# Shaping an antibody Fv against Paracoccus enoyl-CoA hydratase

The target is enoyl-CoA hydratase from Paracoccus, possibly a single domain of it.

Target sequence: MNRTRAGLMIAVLILAACRFPTDPDHTAQSVEGGTLKVGALTPLETTDRTAVERIAAAFDADLRIIENDPHRLFAMLEEGSVQIVAGNIPEDTPFKSSVALTDPIGDLRLSGETKQRVLAVKQGENAFLIRVNRALARSAHE

Starting Fv, with VH and VL each numbered sequentially: VH: QVQLVQSGAEVKKPGASVKVSCKASGYTFTDYSTSWVRQAPGQGLEWMGVIIAGHTPKYAQKLQGRVTMTTDTSTSTAYMELRSLRSDDTAVYYCARLEILKMDVWGQGTTVTVSS VL: DIQMTQSPSSLSASVGDRVTITCRASEDVYNWLSWYQQKPGKAPKLLIYAANYLGTGVPSRFSGSGSGTDFTLTISSLQPEDFATYYCQQFVDLYTFGQGTKLEIK

Predicted complex (target, then binder):
Amino acid sequence: MNRTRAGLMIAVLILAACRFPTDPDHTAQSVEGGTLKVGALTPLETTDRTAVERIAAAFDADLRIIENDPHRLFAMLEEGSVQIVAGNIPEDTPFKSSVALTDPIGDLRLSGETKQRVLAVKQGENAFLIRVNRALARSAHE
Amino acid sequence: QVQLVQSGAEVKKPGASVKVSCKASGYTFTDYSTSWVRQAPGQGLEWMGVIIAGHTPKYAQKLQGRVTMTTDTSTSTAYMELRSLRSDDTAVYYCARLEILKMDVWGQGTTVTVSS
Amino acid sequence: DIQMTQSPSSLSASVGDRVTITCRASEDVYNWLSWYQQKPGKAPKLLIYAANYLGTGVPSRFSGSGSGTDFTLTISSLQPEDFATYYCQQFVDLYTFGQGTKLEIK
Repeated sequence: MNRTRAGLMIAVLILAACRFPTDPDHTAQSVEGGTLKVGALTPLETTDRTAVERIAAAFDADLRIIENDPHRLFAMLEEGSVQIVAGNIPEDTPFKSSVALTDPIGDLRLSGETKQRVLAVKQGENAFLIRVNRALARSAHE
Repeated sequence: QVQLVQSGAEVKKPGASVKVSCKASGYTFTDYSTSWVRQAPGQGLEWMGVIIAGHTPKYAQKLQGRVTMTTDTSTSTAYMELRSLRSDDTAVYYCARLEILKMDVWGQGTTVTVSS
Repeated sequence: DIQMTQSPSSLSASVGDRVTITCRASEDVYNWLSWYQQKPGKAPKLLIYAANYLGTGVPSRFSGSGSGTDFTLTISSLQPEDFATYYCQQFVDLYTFGQGTKLEIK
């Protein structure tokens, strides 16, 4: 094995490794053409339901709504059993340190204040989040 | 048909431990969290913690270090163990199934009496 | 911890009265709040979840309202079987209960 060629191969591999971060769970790939499972913290209001329906359509995926308590739904999000958690989540949610939040999908009135309504996805699934936000942005002209 | 059945009443000395069981039937146990709630005589409800199979439980801050919640999925049973019992741990202990922002199915309660 | 404070701590009312019970959270709990009824010697029973959704089999005289920090349980026409203690519970963190409101029928 030539030492010079080995040095060039190591340098090329290092550069390639730094270029394209991948989602640890490959969520976008697993949802594409399959099932989008959404954990619902509350019975979904129209704004939340419309948003998750549009995301499912953008992935050519069947939508499945799973209703459960926050502790169970957060555990399911972490393990990949659901890909999105929805249900009247404000942008300043107490869960924001534990999840990645989508761009706003509409308004949410709480305590006499209007807040931005968001969805939650698993942290580190950045390609999935980008695809989700793209689907939501195209719907914003309605 | 959805049911939670708890173990029977217990009388304990201070410093002892108690382990209460909660057997689920009529639903897929691993699809739901189980929460524990206690009520001292003449007092309100006190949330103790929550457990789901395969995940670390969350406990009320007051009880951290003294309580252990576990599950046995082969028997669809949740357990709550409270250690280093004190007289103010005398209460009725309930398990409940958690669903969307609610505890919709409750066990019958287990009376634990701690007396010297 | 999120503290849940109920008002009043007790009240007496007559059959047919409209009764309101309030619950105040120490911080924003959105609509992640439930109401329970408990009779002496019995486990609690769910009445309302997600602030205003009626539990299965719960009579329509019960209703919930509010969001954020202030919530109300209403019984539109009190019945003899509504003698009980009522609790609110938040689901944001560590799922604390209110201290309870005891309702006595005159």

All structures and effects described here are computed predictions, and none has been confirmed by experiment.

## Step 1: VH S33T

Following VH S33T, the complex is predicted to show improved binding. The serine in CDR-H1 hydrogen-bonds to target D69, and threonine keeps that bond while adding a methyl group. Elsewhere, VL W32 reaches target P70 and VH H55 leaves target A75. A snugger fit around the retained bond may explain the gain. This design becomes the current lead.

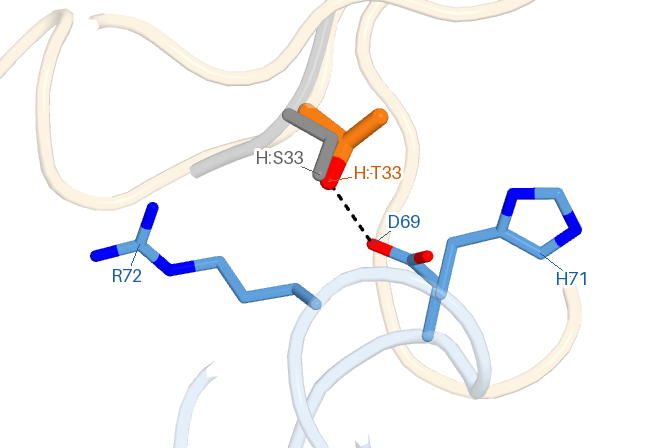
VH S33T beside target D69, H71 and R72, with the old side chain in gray, the new one in orange and target residues in blue. These views use one predicted model apiece and draw its polar contacts as dashes; a bond that most other predictions lack is treated as absent in the text.

## Step 2: VH L98P

If the binder takes on VH L98P, its engagement with the target will likely be greatly enhanced. Leucine and proline both rest against target D69 from the start of CDR-H3, and VH Y32 now meets target N68. So small a difference in contacts hardly explains the effect. Proline restricts the backbone, and it may hold the loop in a shape that suits the target. The change is carried forward.

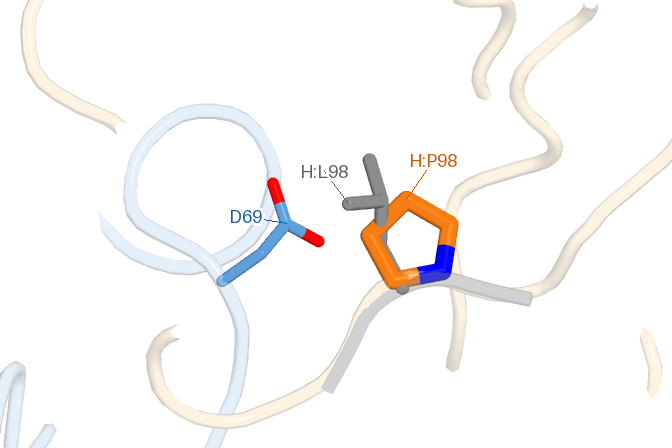
VH L98P with target D69.

## Step 3: VL Y30L

For VL Y30L, the prediction is that affinity stays about as it is. The CDR-L1 tyrosine lies against target P90, P94 and L110, whereas leucine reaches only the prolines. VL W32 picks up target F74, and VL N31 loses a hydrogen bond to target T42. An aliphatic side chain seems sufficient for this nonpolar patch. The current lead is unchanged.

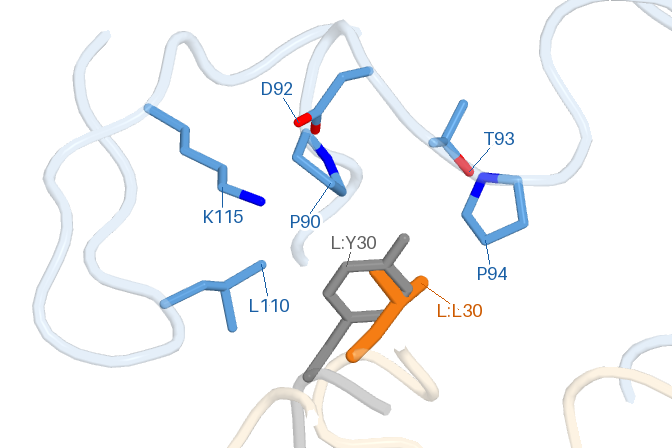
VL Y30L among target P90, P94, L110 and neighboring residues.

## Step 4: VH T33S, VL Y30L and VL W32L

Our model suggests that VH T33S, VL Y30L and VL W32L together enhance recognition of the target. The restored VH S33 keeps the hydrogen bond to target D69 but gives up threonine's packing against D69 and R72. VL L30 again covers target P90 and P94 without L110. In CDR-L1, VL W32 spans target L41, P70 and F95, while its replacement touches only F95. Target T42 gains a contact with VL A50 and loses its bond to VL N31.

Less bulk in CDR-L1 may let the Fv settle better. VL W32L is a plausible contributor, since VL Y30L alone was neutral, but this step does not isolate it. All three changes enter the current lead.

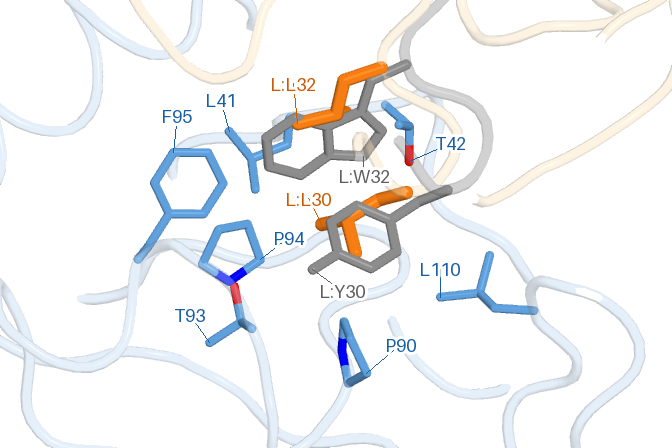
VL Y30L and W32L near target L41, P90, P94, F95 and L110.

## Step 5: VL Y95L

Following VL Y95L, the modelled complex shows impaired binding. This CDR-L3 tyrosine lies against target D69 and H71, hydrogen-bonding to D69 and to the H71 backbone. Leucine has no hydroxyl and makes no lasting contact. VL F91 gains a contact with D69, while VH I100 loses target L41. Losing the tyrosine's mix of polar bonding and ring packing probably accounts for the drop. The current lead keeps VL Y95.

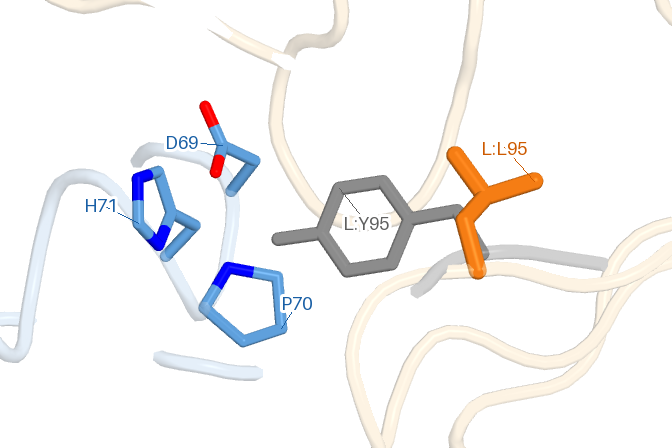
VL Y95L beside target D69, P70 and H71.

## Step 6: VH I100T

If the binder takes on VH I100T, its engagement will likely be preserved. The CDR-H3 isoleucine nestles against target L41, T42, P43 and E67. Threonine retains only E67 from that group but forms hydrogen bonds with the backbone of target N68, and VL V92 reaches target F95. The new polar bonds appear to offset the lost packing. The change is not carried forward.

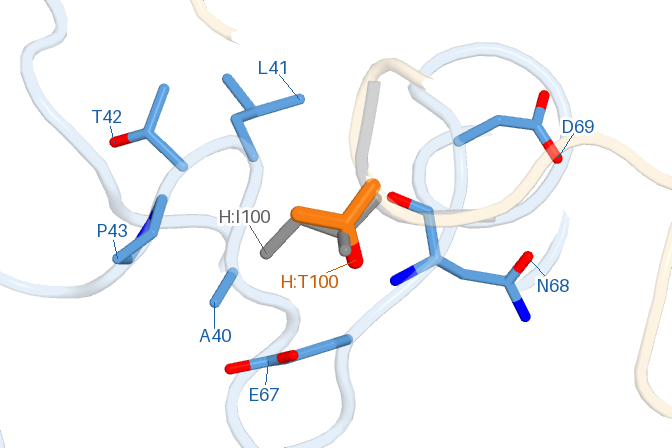
VH I100T near target L41, T42, P43, E67 and N68.

## Step 7: VH I100R, VL D28Y and VL V92Y

The combination of VH I100R, VL D28Y and VL V92Y weakens predicted affinity. The arginine forms a salt bridge with target E67 but abandons L41, T42 and P43. In CDR-L1, VL Y28 exchanges the aspartate's salt bridge with target K115 for packing against it and a hydrogen bond to target E113. In CDR-L3, VL Y92 extends from target P94 to F95.

Nearby, VL L94 bonds to target H71 through the backbone and VL Y95 meets P70. However, VL L30, L32 and Y49 lose target P94, F95 and P43, respectively. The larger side chains may displace existing packing, though no single change can be blamed. The current lead stands.

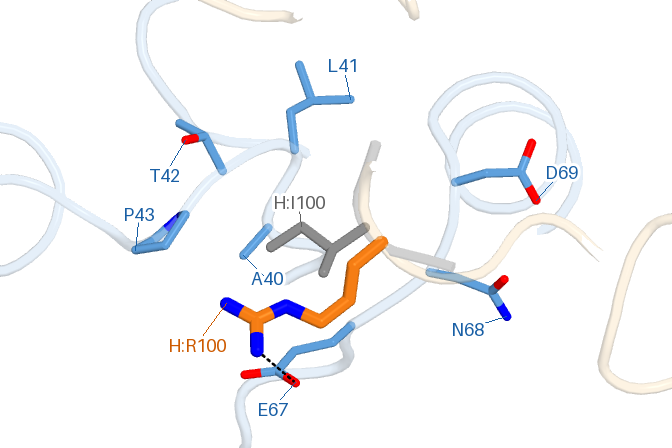
VH I100R near target L41, T42, P43, E67 and N68.

## Step 8: VL D28E, VL L32Y and VL Y95T

Our model suggests that VL D28E, L32Y and Y95T together have little effect on recognition. VL E28 touches target L110 instead of pairing with K115, and VL T95 loses the tyrosine's hold on target D69 and H71. VL Y32 keeps target F95, adds L41 and hydrogen-bonds to the G87 backbone. VL N31 also bonds to target N88, while VL L30 and A50 lose target P94 and T42.

Gains around VL Y32 may balance these losses. If so, the cost of removing VL Y95 can be offset, and an aromatic ring at VL 32 is not harmful in itself. None of these changes is kept.

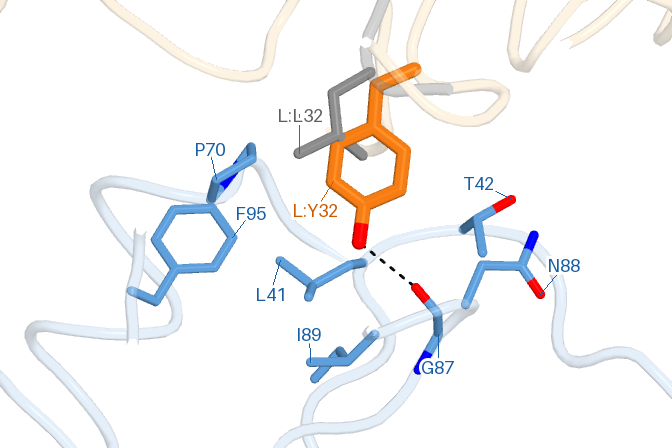
VL L32Y among target L41, G87, N88, F95 and their neighbors.

## Step 9: VH Y32H

Following VH Y32H, the complex is expected to show essentially unchanged binding. The CDR-H1 tyrosine leans on target N68, while the smaller histidine only grazes N68 and R72. This contact therefore seems to contribute little, which argues against it as the main source of the gain in step 2. The current lead keeps the tyrosine.

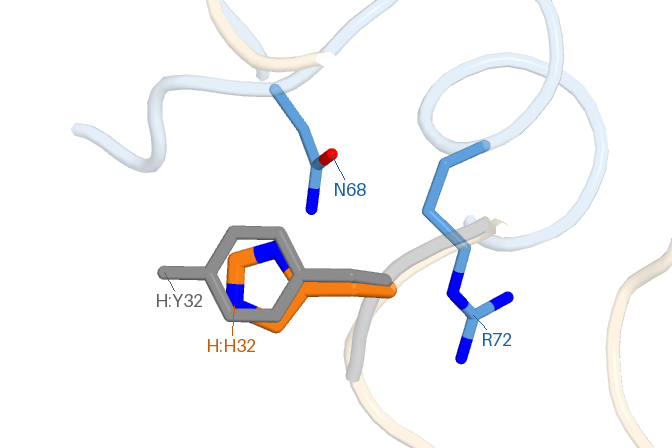
VH Y32H with target N68 and R72.

## Step 10: VH P98S

If the binder takes on VH P98S, its engagement will likely be severely impaired. Proline sits against target D69, but the serine variant cannot be placed reliably on the target, so its contacts are unknown. Leucine supported a complex here too, which suggests that the position benefits from nonpolar bulk as well as rigidity. Serine offers neither, and the proline stays.

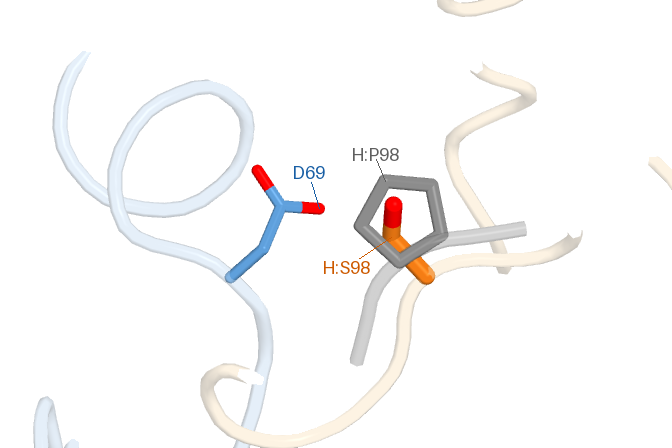
VH P98S with target D69.

## Step 11: VL Y49R

VL Y49R leaves predicted affinity much as it is. This framework tyrosine rests on target P43, which arginine merely brushes. VL V92 and Y95 gain target F95 and P70, while VH L101 and VL A50 lose P70 and T42. The ring's contact with P43 appears dispensable, perhaps because packing redistributes. The current lead is retained.

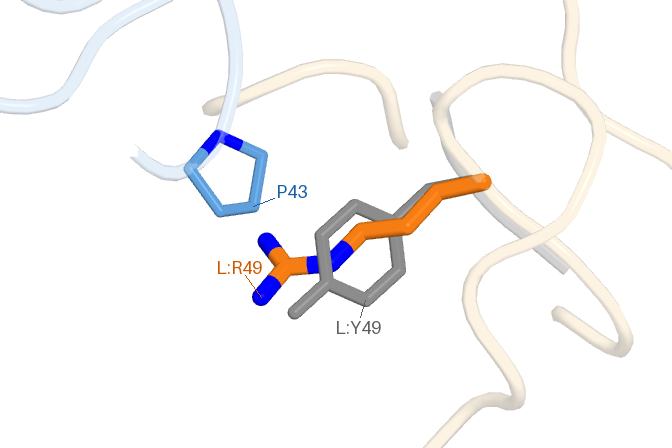
VL Y49R with target P43.

## Step 12: VH K58E

Our model suggests that VH K58E does not appreciably affect recognition. Both lysine and glutamate lie alongside target H71 from CDR-H2. Since reversing the charge makes so little difference, the contact probably depends on the side chain's methylene groups more than its charged tip. The lysine stays.

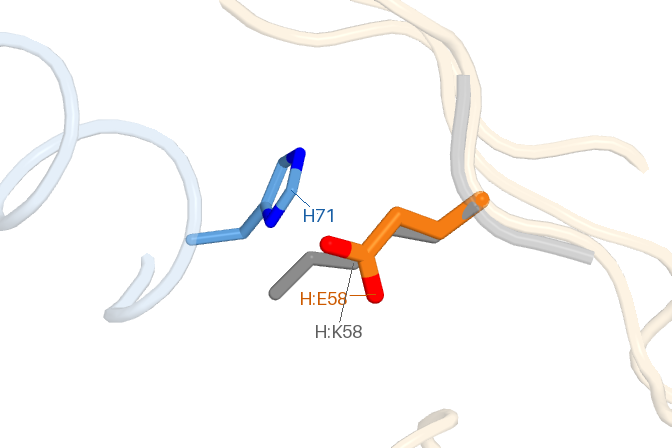
VH K58E with target H71.

## Step 13: VH S33P

Following VH S33P, the complex is predicted to show strongly impaired binding. Proline touches target R72 but cannot replace serine's hydrogen bond to D69. VH D31 also loses its backbone bond to R72, and VH H55 and I100 lose target A75 and L41.

Serine and threonine both supply a hydroxyl here. Proline removes it and may also distort CDR-H1, so the rigidity that seems useful at VH 98 does not transfer to this site. The change is discarded.

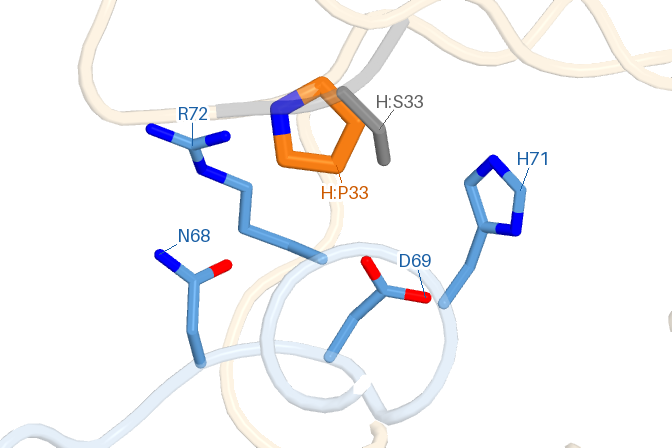
VH S33P near target N68, D69, H71 and R72.

## Step 14: VH D31F, VH P98E and VL L30M

If the binder takes on VH D31F, VH P98E and VL L30M, its engagement will likely be greatly impaired. In the current lead, VH D31 makes backbone hydrogen bonds with target N68 and R72, VH P98 meets D69, and VL L30 covers P90 and P94. The variant yields no trustworthy arrangement to compare.

VH P98E is a reasonable suspect, since it removes the proline and would put a negative charge near target D69. The other changes may contribute as well. None is kept.

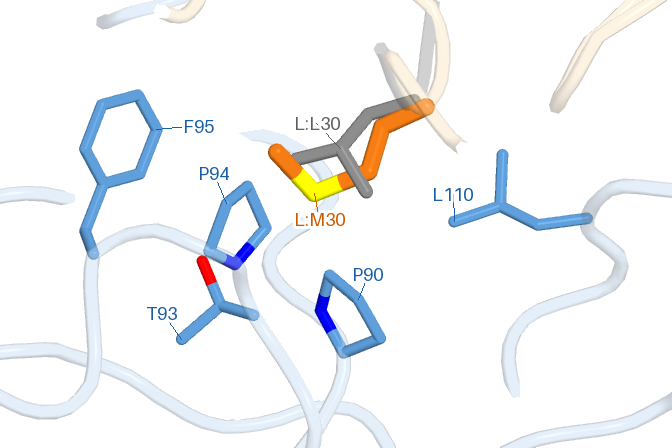
VL L30M, with the variant overlaid on the earlier design's pose, near target P90, P94, F95 and L110.

## Step 15: VH T30K

With VH T30K, computed affinity stays about the same. This CDR-H1 position hydrogen-bonds to target R72 through the backbone, and lysine preserves that bond. VL V92 also gains target F95. A main-chain interaction can survive a very different side chain, which probably explains the tolerance. The current lead keeps the threonine.

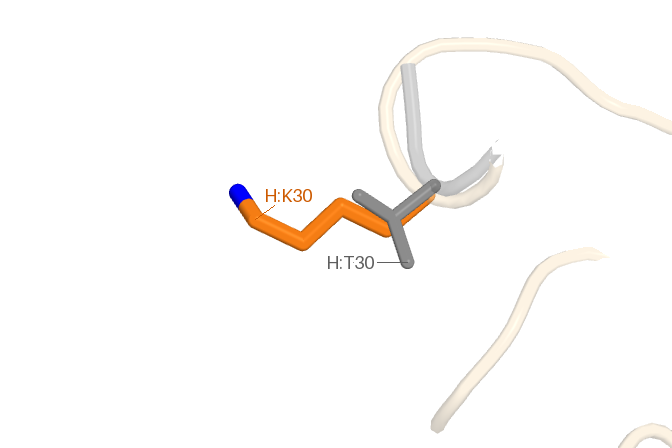
VH T30K, with no target residue close enough to be drawn.

## Step 16: VH I52Y, VH L101D and VL Y53F

Our model suggests that VH I52Y, VH L101D and VL Y53F together severely hinder recognition. Beforehand, VH I52 in CDR-H2 contacts target H71 and R72, VH L101 in CDR-H3 contacts L41, T42 and P70, and VL Y53 in CDR-L2 contacts P43. The variant's placement is too uncertain to assign new contacts.

Aspartate would bring a charge into a largely nonpolar patch, and tyrosine could crowd the target's helix, while VL Y53F removes only a hydroxyl. These explanations remain untested individually. The current lead stands.

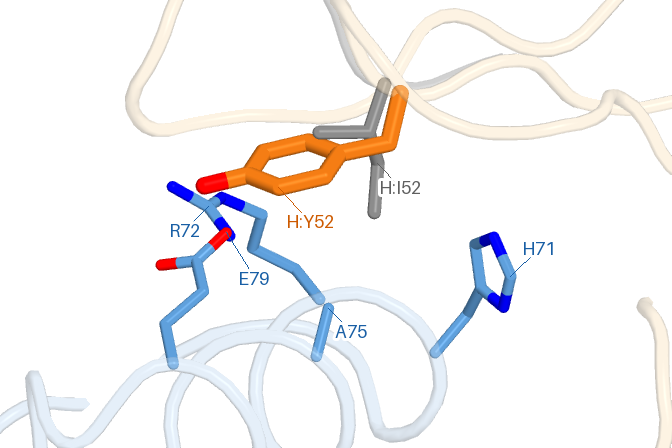
VH I52Y, with the variant overlaid on the earlier design's pose, near target H71, R72, A75 and E79.

## What this target favors

The best design comes from step 4 and differs from the start by VH L98P, VL Y30L and VL W32L. Its predicted binding is far better than the starting design's, and its interface is modelled with confidence.

Final sequence: VH: QVQLVQSGAEVKKPGASVKVSCKASGYTFTDYSTSWVRQAPGQGLEWMGVIIAGHTPKYAQKLQGRVTMTTDTSTSTAYMELRSLRSDDTAVYYCARPEILKMDVWGQGTTVTVSS VL: DIQMTQSPSSLSASVGDRVTITCRASEDVLNLLSWYQQKPGKAPKLLIYAANYLGTGVPSRFSGSGSGTDFTLTISSLQPEDFATYYCQQFVDLYTFGQGTKLEIK

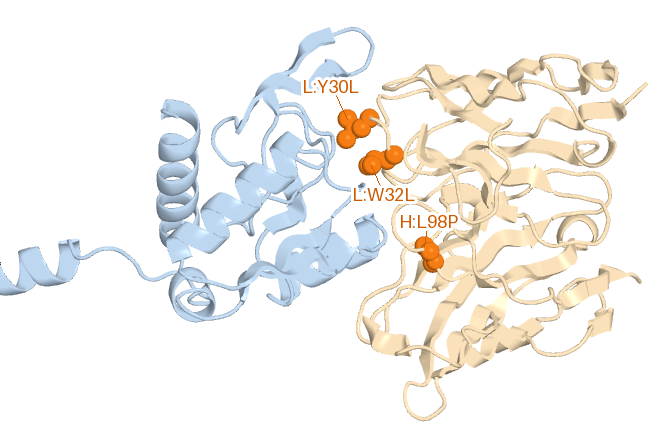
The final complex, with the target in pale blue, the binder in pale orange and side chains that differ from the start as orange spheres.

The predictions center the interface on target N68 through R72, where a loop enters a helix. They favor proline at VH 98, a small hydroxyl-bearing residue at VH 33 and tyrosine at VL 95, all meeting target D69. The backbone at VH 30 and 31 adds hydrogen bonds along this stretch.

Nonpolar contacts surround this center. VH I100 and L101 cover the target loop around L41 and T42, and VH I52 sits against H71 and R72. The leucines at VL 30 and 32 suit target P90, P94 and F95, although tyrosine appears workable at either position. VH 30, 32 and 58 and VL 49 each tolerate the substitution tried, and VH 100 accepts threonine.

The predictions disfavor serine at VH 98, proline at VH 33 and removal of VL Y95 without compensating contacts. With less certainty, because the evidence comes from combined changes, they also disfavor acidic residues at VH 98 or 101 and adding several bulky side chains at once.